User: The target is Replication factor A protein 3 from Scheffersomyces.

Target sequence: MNAMSIRVDATRLQQFQGKVVRVMGRCELFNTNDMRGKLESNGPIPIKSPSQILEAGKNYEIIGRIGSGDDLTVQVYTMTELSDDFNLEVAKKLVDFVHKVPELFYTT

Starting nanobody, with both chains numbered sequentially: DVQLQASGGGSVQAGGSLRLSCVASQNISSIASMGWYRQVPGSQRERVALIVVNKIIYAGSVEGRFTISRDNAKNSIYLQMNNLKPEDSAVYYCRALYIVIYWGQGTQVTVSS

Modelled complex:
């Protein structure tokens, strides 16, 4: 089971530009006027979510594409609300772990 | 909405140094990337130095001579420019990616030979 979306956090946005990624984080703000916001996932992640509203203070797992060039905004494709007691520190450690042994989780 | 105020430009002889400052109206720890771009008349803005969360990226033409840094307590980033060359003359712009991209006003750097 090695064909999975690449798990990233804010520290890996530049490395995976243009790729479809999986992110777990807390929505820090979301503006319904332009459908843009920011997740916290070991740092700030700007998002645009054209069809789905996120609520500030809630935890999410999103799948989306990181922008190209100098714009690292993640365009959200799908999202799942996580429990309010979901441990984002464990999520950070999971991201660190899967990138230490990428051949077990992802193809190059 | 982020307001960016850039300062520190001026005139200097080749080989000299300048330090640019950019103050943000938002907590810069909440900004995904901040950095400096420069533009000469008739050309597109080009990236000079960029902080992306925990990584720093420099244009090849300035690497080793310029240093970008941040001070979270002052909501500021800085560009220390050493060993300046005439080709470094440009308007320098501060840029931040928060929810969208914001630009500061430019500050002129002029390096005379």
């Amino acid at each position: 089971m090695n064909a999975m979306s690449i798990r990233v956090d804010a520290t890996r946005l530049q490395q995976f530009q243009g790729k479809v990624v999986r992110v777990m984080g807390r929505c820090e703000l979301f503006n319904t006027n332009d459908m843009r916001g920011k997740l916290e996932s070991n740092g700030p992640i700007p998002i645009k979510s054209p069809s789905q509203i996120l609520e500030a203070g809630k935890n999410y797992e999103i799948i989306g594409r990181i922008g190209s060039g100098d714009d690292l905004t993640v365009q959200v494709y799908t999202m799942t609300e996580l429990s309010d007691d979901f441990n984002l520190e464990v999520a950070k450690k999971l991201v660190d772990f899967v990138h230490k042994v990428p051949e077990l989780f992802y193809t190059t | 909405d982020v307001q960016l105020q850039a300062s520190g430009g001026g005139s200097v002889q080749a080989g000299g140094s300048l330090r640019l400052s950019c103050v943000a109206s938002q907590n810069i720890s909440s900004i995904a990337s901040m950095g400096w771009y420069r533009q000469v008349p008739g050309s597109q803005r080009e990236r000079v130095a960029l902080i992306v969360v925990n990584k720093i990226i420099y244009a090849g033409s300035v690497e080793g001579r310029f240093t970008i840094s941040r001070d979270n307590a002052k909501n500021s980033i800085y560009l220390q420019m050493n060993n300046l060359k005439p080709e470094d003359s440009a308007v320098y712009y501060c840029r931040a990616l928060y929810i969208v991209i914001y630009w500061g006003q430019g500050t002129q750097v002029t390096v005379s030979s």

Expert: All structures and binding effects here are computed estimates, untested by experiment.

User: The first step is p.Ser30Arg + p.Val52Ile. Binder Ser30 grazes target Lys38 and Pro44, and Val52 rests on target Leu72. Is binding stronger or weaker?

Expert: Much weaker, by prediction, so the parent sequence stays. The variant has no reliable placement. Arginine may repel Lys38, or isoleucine may crowd Leu72.

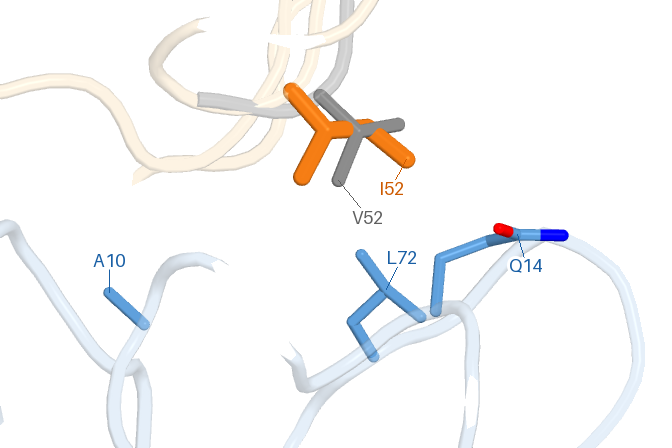
Position 52 in p.Val52Ile near Ala10, Gln14 and Leu72, with the old side chain gray, the new one orange and target residues blue. Dashes in these pictures mark polar contacts in a single prediction; the discussion ignores those that don't recur across predictions.

User: Suppose p.Ser29Arg + p.Ile99Thr were introduced. Ser29 skims target Pro44, and Ile99 lies against target Leu29 and Arg36. What would happen?

Expert: Binding would likely improve greatly, and this becomes the parent sequence. Arg29 still only skims Pro44. Thr99 meets target Leu29 and Gly37, and binder Tyr98 also reaches Leu29. The smaller threonine may let CDR3 settle closer, though either mutation could be responsible.

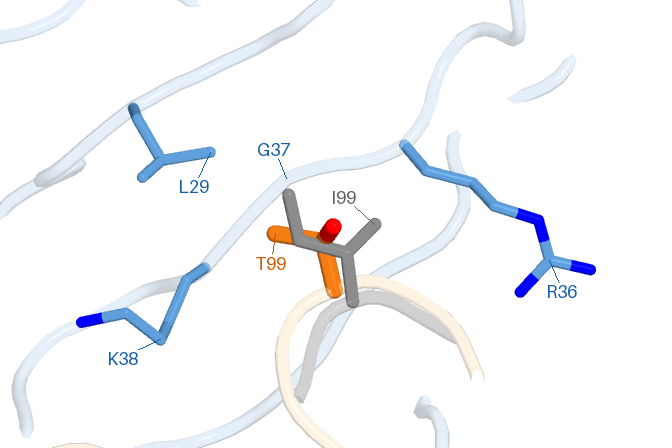
p.Ile99Thr beside target Leu29, Arg36, Gly37 and Lys38.

User: Does binding rise after p.Leu97Ile + p.Tyr98Asp? Leu97 contacts target Pro46 and Leu72, and Tyr98 contacts target Leu29 and Lys38.

Expert: No, it is predicted to fall sharply, and the pair is dropped. No dependable pose emerges. Reshaping the leucine and removing the ring may disrupt a nonpolar patch.

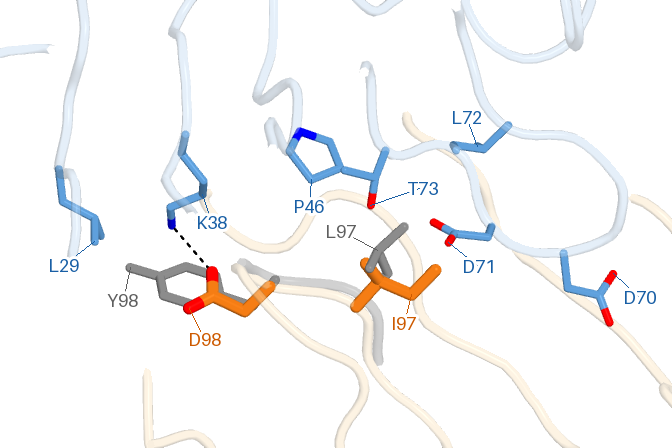
p.Leu97Ile + p.Tyr98Asp near target Leu29, Lys38, Pro46 and Leu72.

User: Is p.Asn54Thr + p.Thr99Ile neutral? Asn54 rests on target Thr11, and Thr99 on target Leu29 and Gly37.

Expert: No, it is predicted to be detrimental, so the parent sequence stands. Thr54 hardly reaches Thr11, while Ile99 adds contact with target Arg36. The loosening at Thr11 or the restored bulk at 99 could explain the loss.

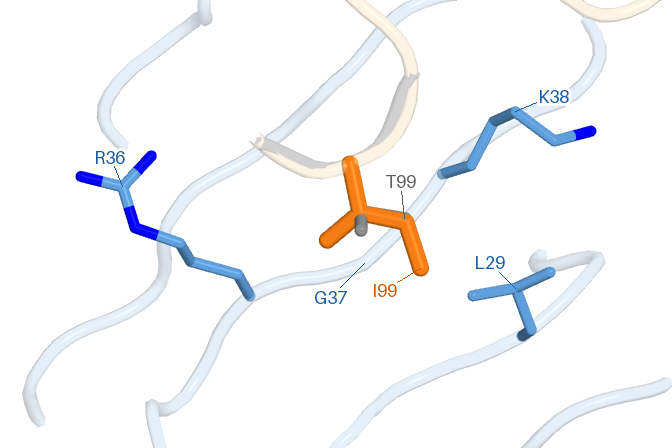
p.Thr99Ile beside target Leu29, Arg36, Gly37 and Lys38.

User: Is p.Tyr98Ser likely to gain or lose affinity? The tyrosine lies against target Leu29 and Lys38.

Expert: It is likely to lose a great deal, and is discarded. Ser98 hydrogen-bonds to Lys38, but that apparently cannot replace the ring's broad contact with nonpolar atoms, including the lysine's hydrocarbon stem.

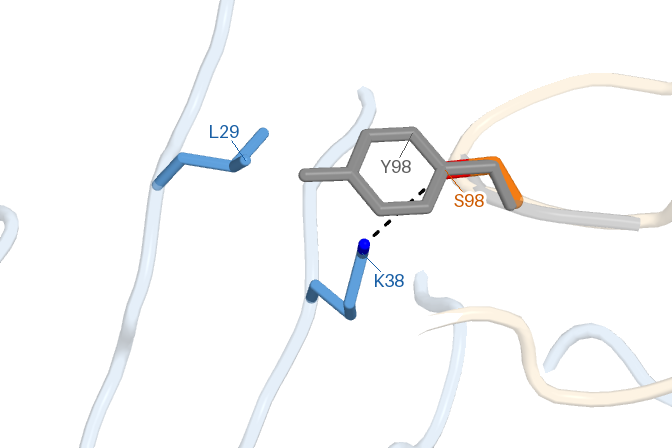
p.Tyr98Ser beside target Leu29 and Lys38.

User: Ile57 touches target Gln14, and Leu97 touches target Pro46 and Leu72. Stronger or weaker with p.Ile57Phe + p.Leu97Gly?

Expert: Far weaker in the prediction, with no trustworthy pose, so neither is kept. Glycine probably leaves a gap between Pro46 and Leu72, although the bulkier Phe57 may contribute.

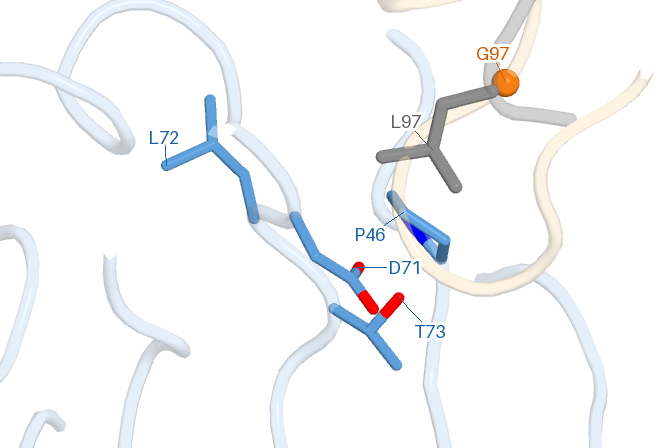
p.Leu97Gly, laid onto the earlier design's pose, near target Pro46, Asp71, Leu72 and Thr73.

User: What would p.Ser30Asp + p.Val100Gly do? Ser30 brushes target Lys38 and Pro44, and Val100 leans on target Arg36.

Expert: Binding would likely improve, and both enter the parent sequence. Asp30 forms a salt bridge with Lys38, despite the like charge of target Glu40 nearby. Gly100 largely gives up Arg36. The bridge is a plausible cause, but glycine's flexibility could also help.

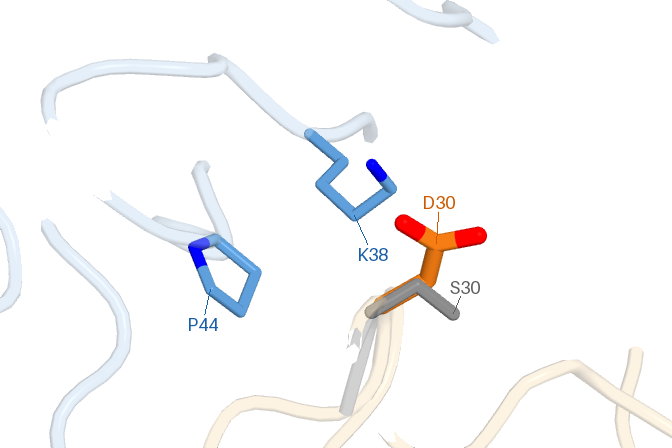
p.Ser30Asp near target Lys38 and Pro44.

User: Arg29 only grazes target Pro44. Does binding rise after p.Arg29Leu?

Expert: No, predicted binding falls steeply, and Arg29 stays. The variant cannot be placed reliably. So faint a contact does not explain this; arginine may matter through charge or the shape of CDR1.

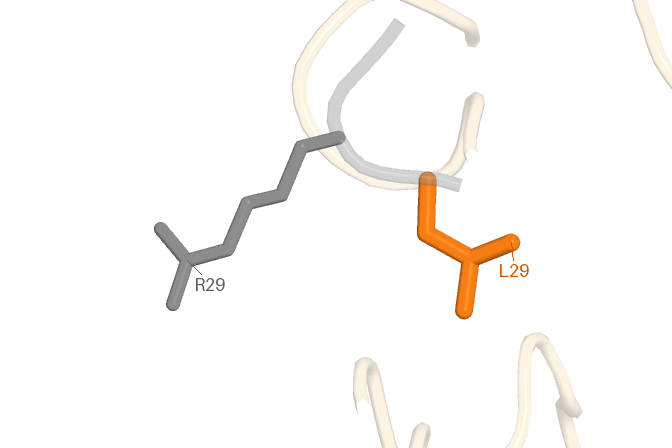
Position 29 in p.Arg29Leu, laid onto the earlier design's pose, with no target residue close enough to draw.

User: Is p.Arg29Thr + p.Asn54Asp neutral? Arg29 skims target Pro44, and Asn54 rests on target Thr11.

Expert: No, it is expected to hurt, and is set aside. Thr29 still skims Pro44, while Asp54 loosens from Thr11. That loosening or the more negative charge may be the cost.

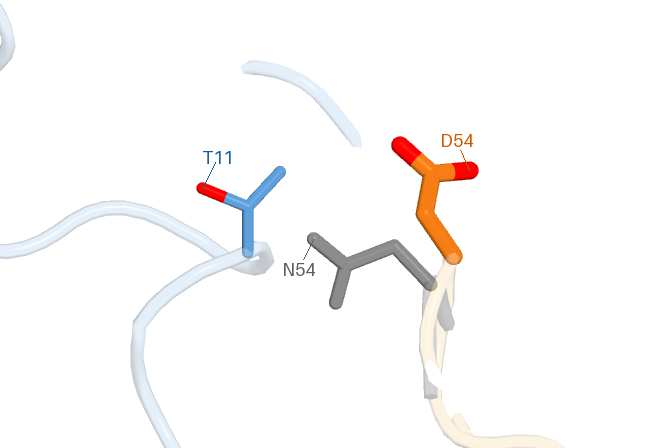
p.Asn54Asp beside target Thr11.

User: Ile31 makes marginal contact with target Pro44. Would p.Ile31Phe gain or lose affinity?

Expert: It is likely to gain, and joins the parent sequence. Phe31 is just as marginal at Pro44. Elsewhere, Asn54 gains a hydrogen bond to the target's Thr11 backbone, while Leu97 loses target Asp71. The ring may act indirectly by adjusting the loops.

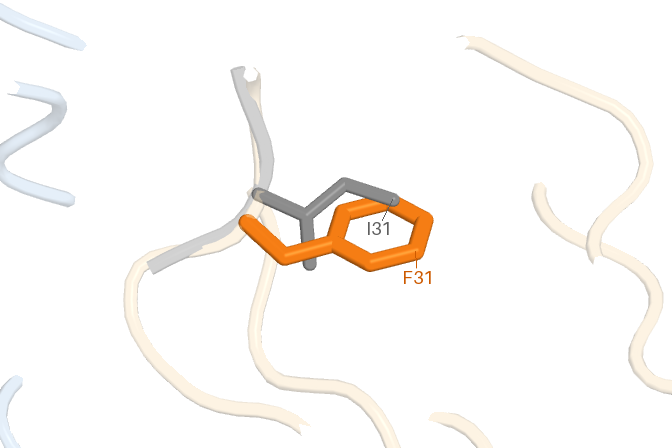
p.Ile31Phe, with no target residue close enough to draw.

User: Stronger or weaker with p.Phe31Tyr + p.Tyr98Gly? Phe31 brushes target Pro44, and Tyr98 now rests on target Lys38.

Expert: Predicted binding is much weaker, so the parent sequence holds. Tyr31 still brushes Pro44, but Gly98 leaves Lys38 and only grazes target Pro46. Leu97 regains target Asp71, while hydrogen bonds from Asn54 to target Thr11 and Lys55 to target Gln14 disappear. Given the serine result, the missing ring is the likelier cause.

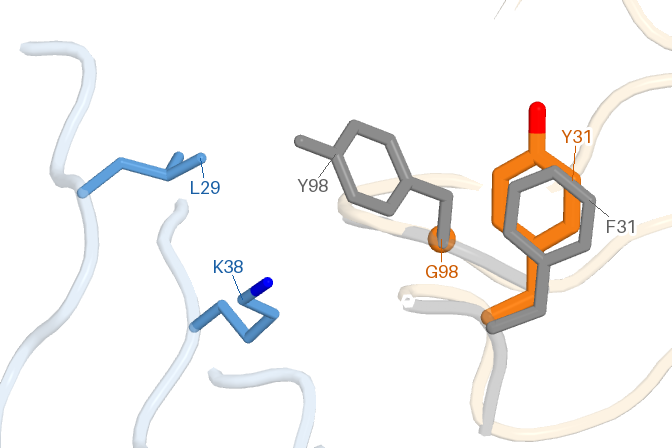
p.Phe31Tyr + p.Tyr98Gly, with target Leu29 and Lys38.

User: Suppose we introduce p.Ala32Val + p.Tyr98Leu. Ala32 sits on target Pro46, and Tyr98 on target Lys38.

Expert: Binding would probably weaken greatly, and neither is retained. Val32 adds target Pro44, but Leu98 scarcely reaches Lys38 or Pro46, and the Asn54 and Lys55 hydrogen bonds go. Leucine may be a poor substitute for a flat ring, or valine may crowd the prolines.

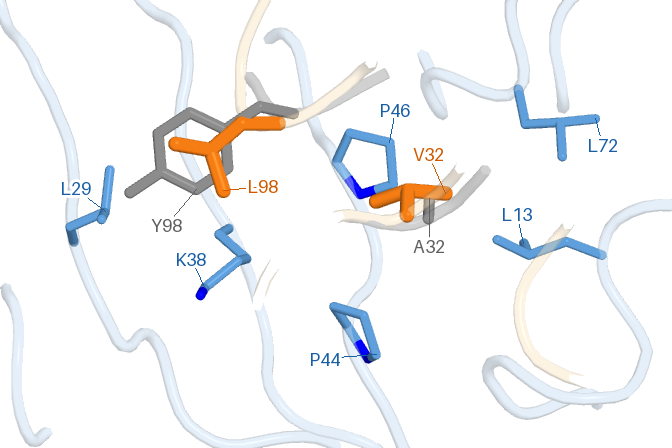
p.Ala32Val + p.Tyr98Leu near target Leu29, Lys38, Pro44 and Pro46.

User: Ile101 lies against target Asp71. Does binding rise after p.Ile101Arg?

Expert: No, it falls heavily in the prediction, and Ile101 remains. Arg101 forms no salt bridge and merely brushes target Asp70. Binder Arg47 loses its packing on Asp70, and Asn54 its hydrogen bond. Compact packing seems to matter more here than opposite charge.

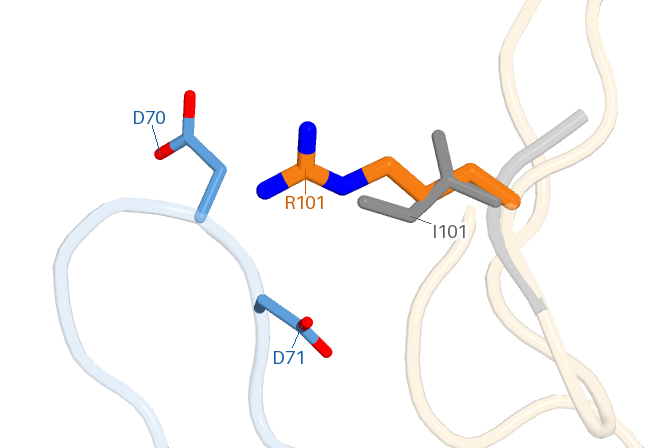
p.Ile101Arg near target Asp70 and Asp71.

User: Is p.Ser33Leu + p.Asn54Asp neutral? Ser33 has no lasting target contact, while Asn54 touches target Thr11 and hydrogen-bonds to its backbone.

Expert: No, it is predicted to be detrimental, and is dropped. Leu33 reaches target Asp70 and Leu97 regains target Asp71, but Arg47 stops packing on Asp70. Asp54 loses the hydrogen bond, perhaps because aspartate lacks asparagine's amide donor.

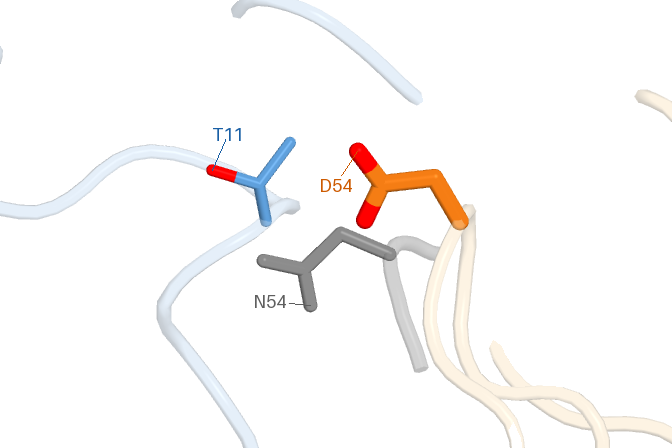
p.Asn54Asp next to target Thr11.

User: Gain or loss for p.Asn54Asp + p.Gly100Arg? Asn54 bonds to target Thr11, and Gly100 grazes target Arg36.

Expert: A large loss of affinity is likely, so the parent sequence stays. The pose shifts, and neither new residue holds a target contact. Arg47 packing on target Asp70, Val53 packing on Thr11 and the Lys55 hydrogen bond also go. Repulsion between Arg100 and Arg36 may compound the loss at 54.

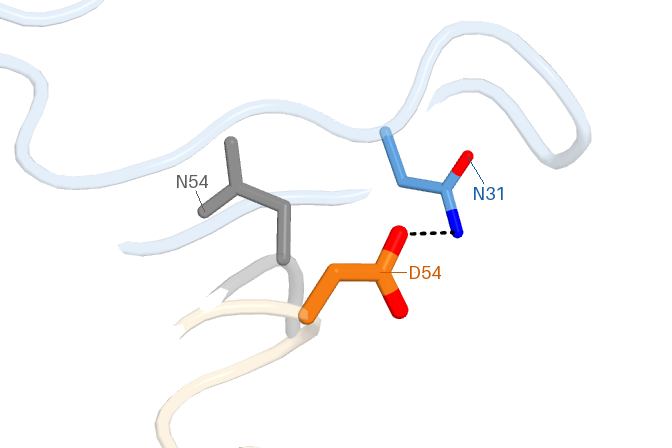
p.Asn54Asp near target Asn31, with the old binder laid onto the new pose.

User: Val53 covers target Ala10 and Thr11, and Ile101 meets target Asp71. Stronger or weaker with p.Val53Pro + p.Ile101Arg?

Expert: Much weaker, as modeled, and the pair is discarded. Pro53 keeps both contacts, but Arg101 hardly reaches Asp71, and the Arg47 packing and Lys55 hydrogen bond are lost. Arg101 alone could account for this, leaving proline's effect unclear.

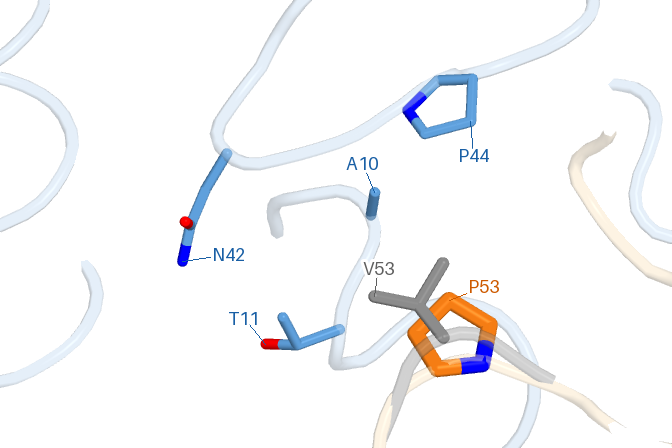
p.Val53Pro near target Ala10, Thr11, Asn42 and Pro44.

User: What would p.Phe31Leu + p.Ile57Trp do? Phe31 skims target Pro44, and Ile57 rests on target Gln14.

Expert: Binding would probably weaken sharply, so neither carries forward. Leu31 still skims Pro44, while Trp57 makes little contact with Gln14. The Arg47 packing and the Asn54 and Lys55 hydrogen bonds vanish. Tryptophan may be too bulky, or leucine may undo phenylalanine's indirect benefit.

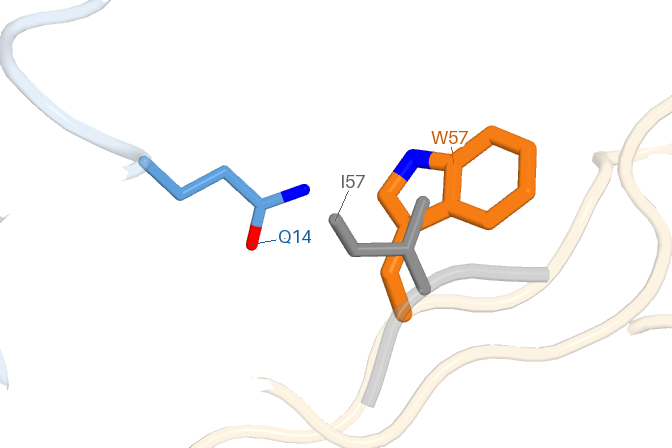
p.Ile57Trp beside target Gln14.

User: Tyr98 lies along target Lys38. Does binding rise after p.Tyr98Val?

Expert: No, it is predicted to fall greatly, and Tyr98 stays. Val98 only brushes target Pro46, and the Asn54 and Lys55 hydrogen bonds are lost. Valine is nonpolar but apparently too short to cover Lys38.

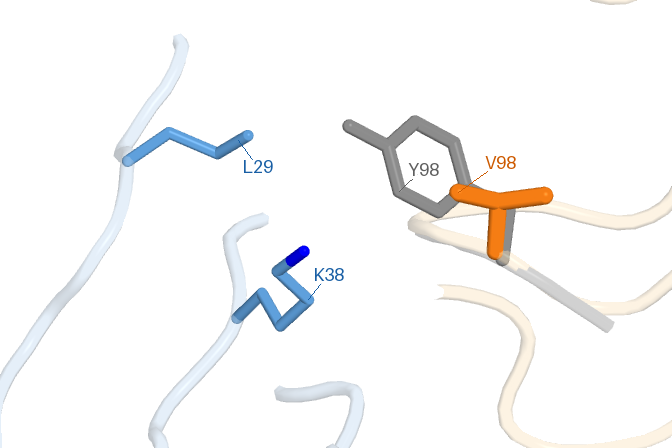
p.Tyr98Val near target Leu29 and Lys38.

User: Which design is best overall, and what does this target want?

Expert: The best carries p.Ser29Arg + p.Ser30Asp + p.Ile31Phe + p.Ile99Thr + p.Val100Gly. It is predicted to bind far better than the start, with a confidently modeled interface.

Its sequence is: DVQLQASGGGSVQAGGSLRLSCVASQNIRDFASMGWYRQVPGSQRERVALIVVNKIIYAGSVEGRFTISRDNAKNSIYLQMNNLKPEDSAVYYCRALYTGIYWGQGTQVTVSS

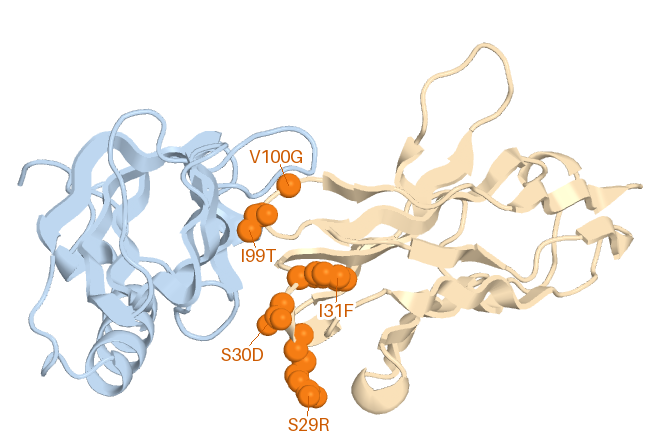
The whole final complex, with the target pale blue, the binder pale orange and side chains that differ from the start as orange spheres.

The predictions favor binder Tyr98 against target Lys38, with an acidic residue at 30 pairing with that lysine. They favor nonpolar Leu97 on target Pro46 and Leu72, Ile101 on target Asp71, and small residues at 99 and 100, where Thr99 meets target Leu29 and Gly37 and its backbone bonds to target Arg36. Binder Arg29 and Phe31 appear to help despite little direct contact.

Target Asp70 is held by hydrogen bonds from Tyr37 and Arg95, a salt bridge from Arg47 and packing from Leu50, though these positions were not varied. In CDR2, Val53 covers target Ala10 and Thr11, Asn54 bonds to the Thr11 backbone, and Lys55 and Ile57 engage target Gln14.

The predictions argue most clearly against serine or valine at 98, leucine at 29 and arginine at 101. Replacing Asn54 or Leu97, enlarging Ile57, and placing arginine at 30 or 100 also look unfavorable, though that evidence comes only from paired mutations.